Antibody Fv edits against UPF0145 protein W823_26935

A phenylalanine sits just past a run of arginines in the N-terminal loop of the target, the Actinomycetes UPF0145 protein W823_26935. That loop and a glutamine-rich helix form most of the site. All structures and binding effects here are predictions, and nothing is measured.

Target sequence: MMGRRRIVSFMIIVTTNDIPGYRITYTFGECFGLTVRSRNIGSNLGAGFKAMAGGELKGVTQLLHDCRQEALQRLATEAQQRGANAVVAFRFETTEFGGTGIEVCAYGTAVGVEALPGTTPPA

Starting Fv: VH: EVQLVESGPGLVKPSETLSLTCTVSRFSVRNFSQTWIRQPPGKGLEWIGGIDPRGDTYYSSWAKSRVTISVDTSKNQFSLKLSSVTAADTAVYYCARVLDSYFGPSASIDLWGQGTLVTVSS VL: DIQMTQSPSSLSASVGDRVTITCQSIKSADDISVGWYQQKPGKAPKLLIYEASNLLSGVPSRFSGSGSGTDFTLTISSLQPEDFATYYCAGYDSDTDLWTFGQGTKVEIK

Numbering runs sequentially along each chain. Each candidate is compared with the parent, the best design up to that point.

Candidate 1. Heavy-chain Y58->K + heavy-chain D110->R + light-chain L56->V sharply reduces predicted binding. In the parent, these side chains respectively lie against target R6, graze target Q81 and rest on Q81. Lysine beside R6 could be repelled, but the candidate has no reliable pose and the edits cannot be separated.

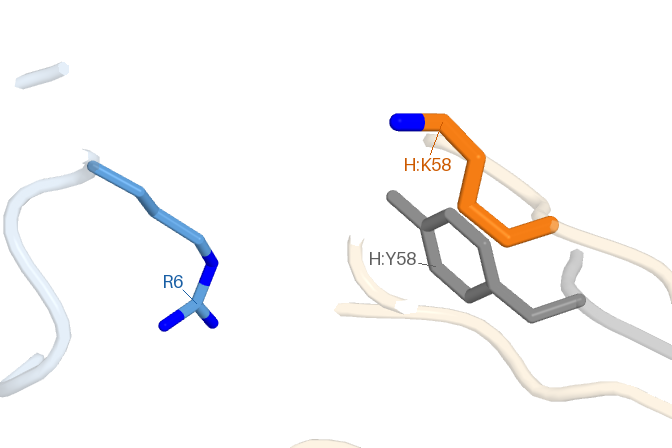
Heavy-chain Y58->K beside target R6, with the old side chain gray, the new one orange and target residues blue. The close-ups each come from a single predicted structure, whose polar contacts are dashed; a bond that most other predictions lack is treated as absent in the text.

Candidate 2. With heavy-chain Y102->F, the modelled interaction gets much weaker. This CDR-H3 tyrosine nestles among target M11, I13, L72 and A76, and its backbone hydrogen-bonds to target Q73. Phenylalanine lacks only the hydroxyl, yet no trustworthy pose emerges. The parent's contacts do not explain so large a loss.

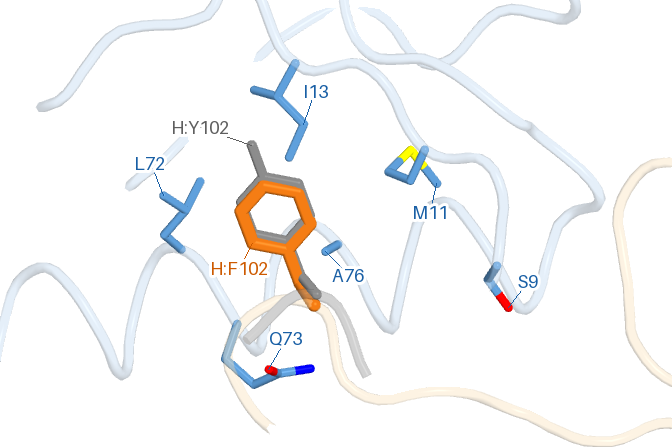
Heavy-chain Y102->F among target M11, I13, L72, Q73 and A76.

Candidate 3. Heavy-chain D56->W + S101->D reduces predicted binding. Heavy-chain D56 in CDR-H2 has no stable contact, while S101 in CDR-H3 hydrogen-bonds to target Q73. Added bulk or a new charge beside the helix might be responsible, but the pose is too uncertain to tell.

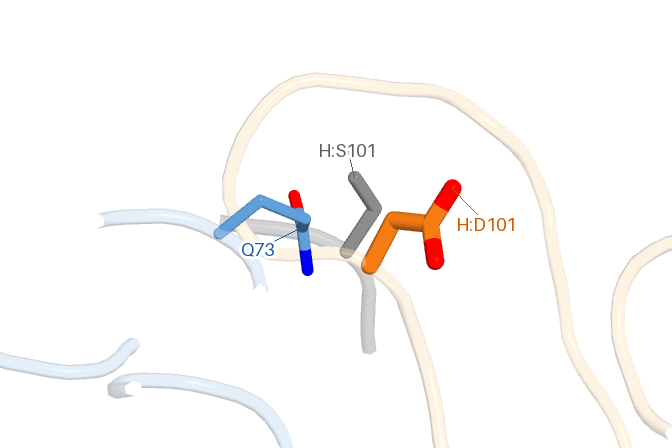
Heavy-chain S101->D near target Q73.

Candidate 4. Heavy-chain D100->T makes the modelled interaction stronger. This CDR-H3 position keeps its backbone hydrogen bond to target Q80, and its packing shifts from target S9 to I7. Heavy-chain P105 also gains contact with target R6. Threonine's methyl group may suit the hydrophobic I7. This candidate becomes the parent.

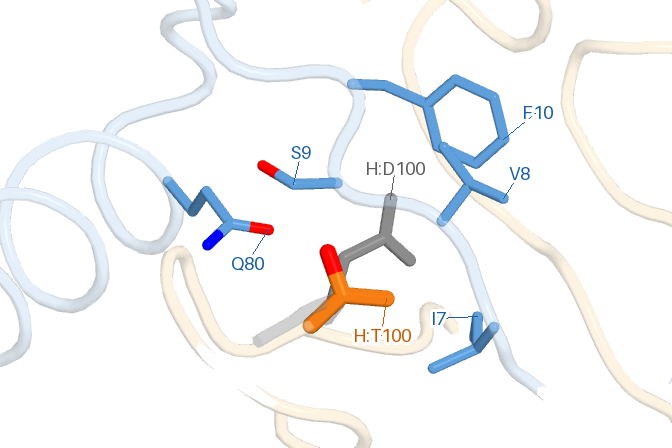
Heavy-chain D100->T with target I7 to F10 and Q80.

Candidate 5. After heavy-chain T100->P + light-chain N54->T, predicted binding is greatly reduced. Proline has no amide hydrogen and restricts the backbone, which could disturb the bond to target Q80. Light-chain N54 in CDR-L2 only brushes target R74. Lacking a dependable pose or separate tests, the cause stays open.

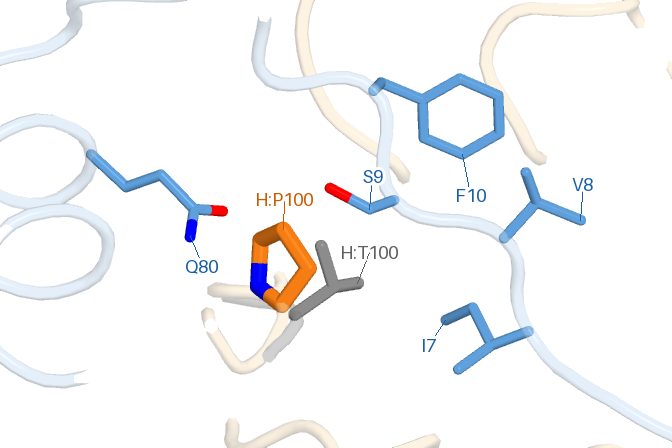
Heavy-chain T100->P laid onto the parent's pose, with target I7 to F10 and Q80.

Candidate 6. Heavy-chain S101->G leaves predicted binding essentially unchanged. In this parent the serine only skims target S9 and Q73, and glycine still skims S9. Light-chain Y92 and D97 gain backbone hydrogen bonds to the target's loop, while heavy-chain L99 loses target Q81 and heavy-chain F103 loses its bond to Q73. These shifts may cancel, and the edit is not kept.

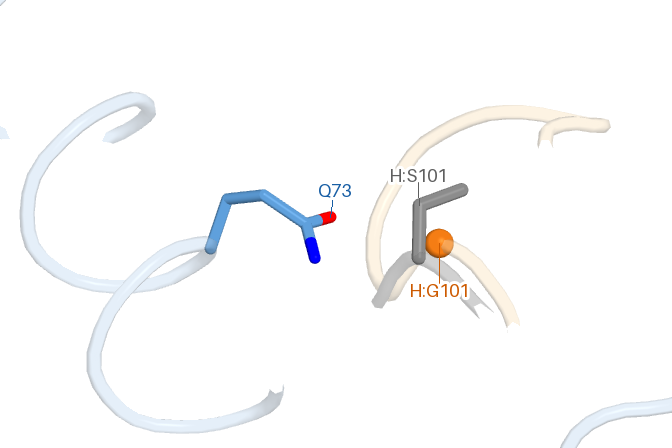
Heavy-chain S101->G near target Q73.

Candidate 7. Heavy-chain F32->Y + Y102->N weakens the modelled interaction severely, leaving no credible pose. Heavy-chain F32 in CDR-H1 lies against target Q80 and G83, where a hydroxyl may not fit. Small, polar asparagine is probably a poor match for the hydrophobic patch around target M11 and L72. Either edit could contribute.

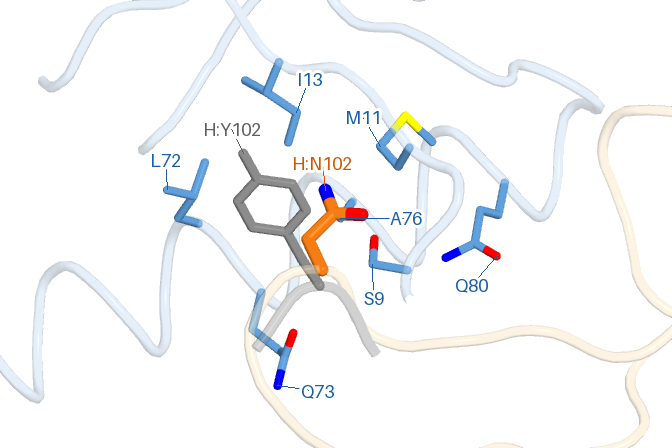
Heavy-chain Y102->N laid onto the parent's pose, with target M11, I13, L72 and A76.

Candidate 8. With heavy-chain P53->M, predicted binding holds steady. Both side chains meet target F10 from CDR-H2, suggesting that the ring accepts different nonpolar partners. The parent stays.

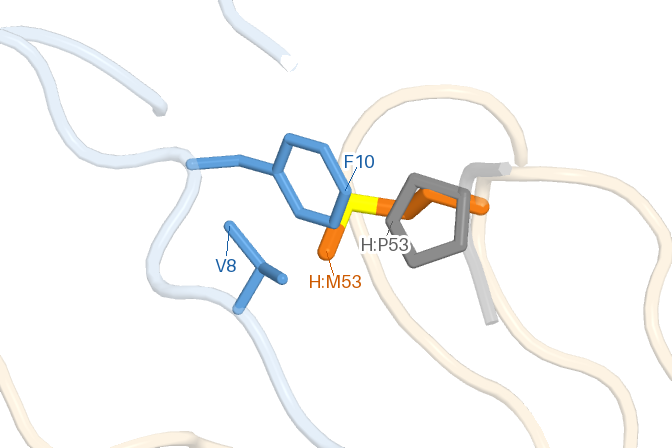
Heavy-chain P53->M beside target V8 and F10.

Candidate 9. Heavy-chain N31->Q + R97->S brings a steep drop in predicted binding. In the parent, heavy-chain N31 hydrogen-bonds to target N85, and R97 reaches from the base of CDR-H3 to the backbone of target Q81. Glutamine changes the first bond's geometry, and serine is probably too short for the second, though no reliable pose confirms this.

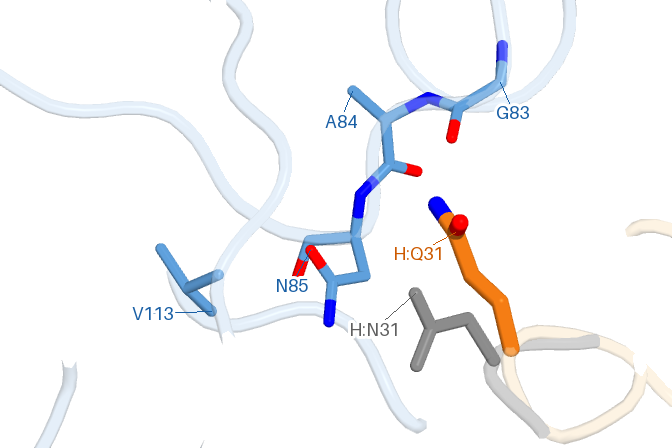
Heavy-chain N31->Q laid onto the parent's pose, with target G83, A84, N85 and V113.

Candidate 10. For heavy-chain N31->Y + Y102->V, the modelled interaction gets weaker. The new tyrosine gives up the hydrogen bond to target N85, but covers target F10, N85 and E114 and bonds to the A115 backbone. Valine retains target M11 and A76 while losing I13, L72 and the Q73 bond. An underfilled patch may outweigh the gains, although neither edit is isolated.

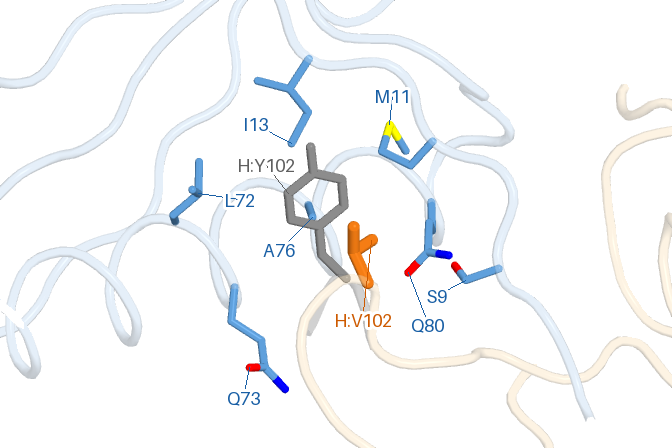
Heavy-chain Y102->V among target M11, I13, L72, Q73 and A76.

Candidate 11. Heavy-chain P53->V + R54->K + R97->H lowers predicted binding. Valine maintains contact with target F10, but lysine loses the arginine's packing on target V8 and F10. Histidine merely grazes target Q80, and the Q81 bond disappears. The arginines' long reach and flat guanidinium groups are plausibly what is missed.

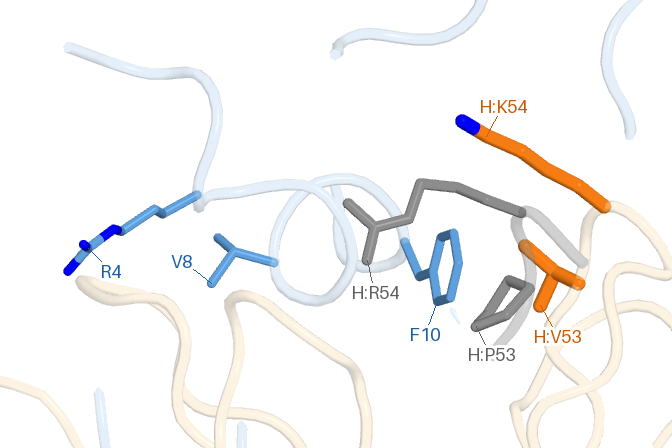
Heavy-chain R54->K + P53->V with target R4, V8 and F10.

Candidate 12. Predicted binding is improved by heavy-chain S101->G + light-chain N54->Y. Where asparagine hardly reached target R74, tyrosine lies across the long side chains of target E70, Q73 and R74. Light-chain Y50 also gains a hydrogen bond to target T77, and light-chain D97 a salt bridge to target R6. Glycine alone was neutral, so the tyrosine likely drives the gain, at least in this pairing. Both edits carry forward.

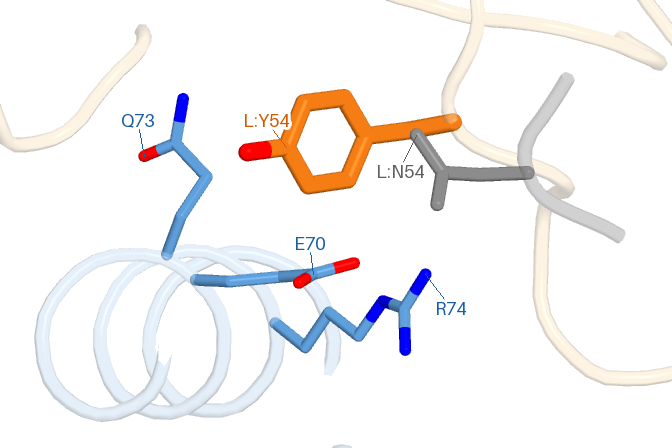
Light-chain N54->Y with target E70, Q73 and R74.

Candidate 13. Heavy-chain R26->Y makes no real difference to predicted binding. Both side chains only graze target R82, so this CDR-H1 position seems too peripheral to matter. The edit is dropped.

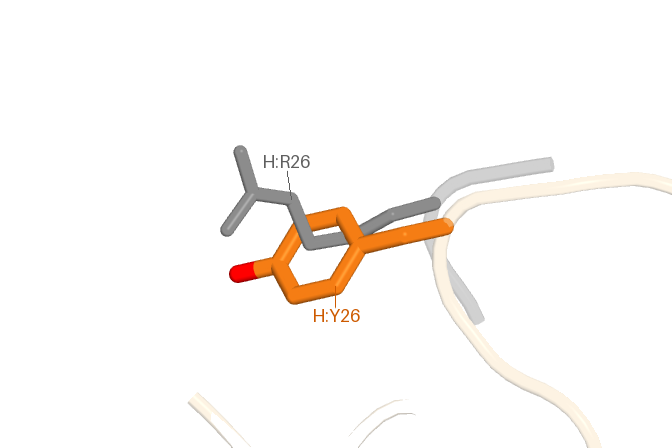
Heavy-chain R26->Y, with no target residue close enough to draw.

Candidate 14. With heavy-chain P53->V + T100->D + F103->T, the modelled interaction gets stronger. Valine packs against target F10, where this parent's proline meets S9. The restored aspartate hydrogen-bonds to the target F10 backbone in place of threonine's bond to S9, and keeps the Q80 bond. Heavy-chain T103 retains target Q69 and L72 and adds packing and a backbone bond to Q73, while heavy-chain G101 gains a backbone bond to target S9. CDR-H3 may now sit better between loop and helix, but no single edit can be credited. All are kept.

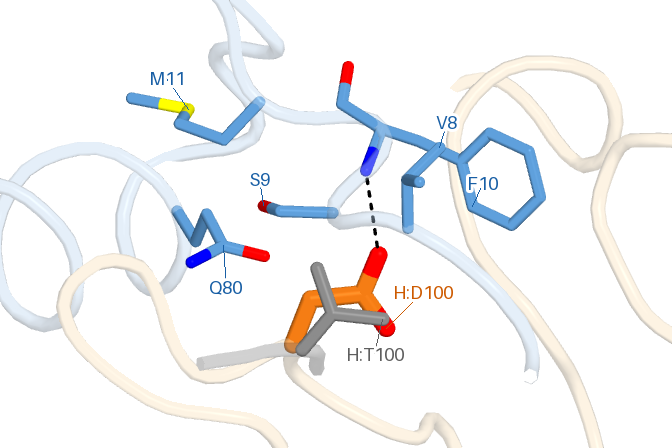
Heavy-chain T100->D with target V8 to M11 and Q80.

Candidate 14 is the best overall, with predicted binding far above the start and a moderately confident interface. Its net edits are heavy-chain P53->V + S101->G + F103->T and light-chain N54->Y.

Final Fv: VH: EVQLVESGPGLVKPSETLSLTCTVSRFSVRNFSQTWIRQPPGKGLEWIGGIDVRGDTYYSSWAKSRVTISVDTSKNQFSLKLSSVTAADTAVYYCARVLDGYTGPSASIDLWGQGTLVTVSS VL: DIQMTQSPSSLSASVGDRVTITCQSIKSADDISVGWYQQKPGKAPKLLIYEASYLLSGVPSRFSGSGSGTDFTLTISSLQPEDFATYYCAGYDSDTDLWTFGQGTKVEIK

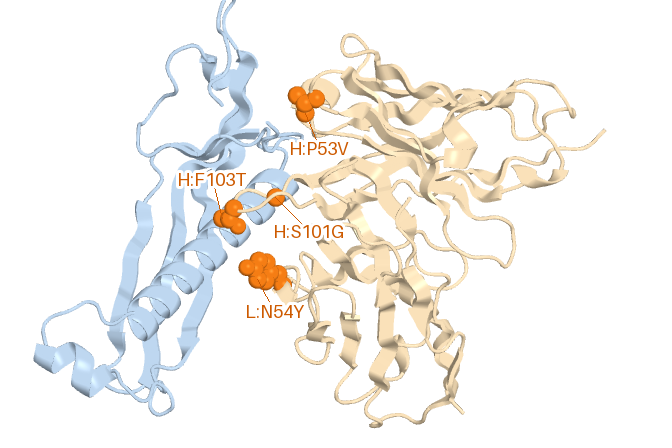
The final complex, target pale blue and binder pale orange, with side chains that differ from the start as orange spheres.

For this target, the predictions favor tyrosine at heavy-chain 102, against target M11, I13, L72 and A76. Around it they favor small residues at heavy-chain 101 and 103, and aspartate or threonine at 100, depending on context, with its backbone bonded to target Q80. Target F10 suits a nonpolar residue at heavy-chain 53 alongside R54, and the helix near target E70 and Q73 suits tyrosine at light-chain 54. The best model also keeps heavy-chain N31 on target N85, F32 on Q80 and G83, and R97 on Q81, with light-chain D97 opposite target R6.

The predictions argue against replacing heavy-chain Y102, even with phenylalanine. On evidence from combined edits only, they also disfavor shortening heavy-chain R97 or placing lysine at heavy-chain 54 or 58, proline at 100 or aspartate at 101.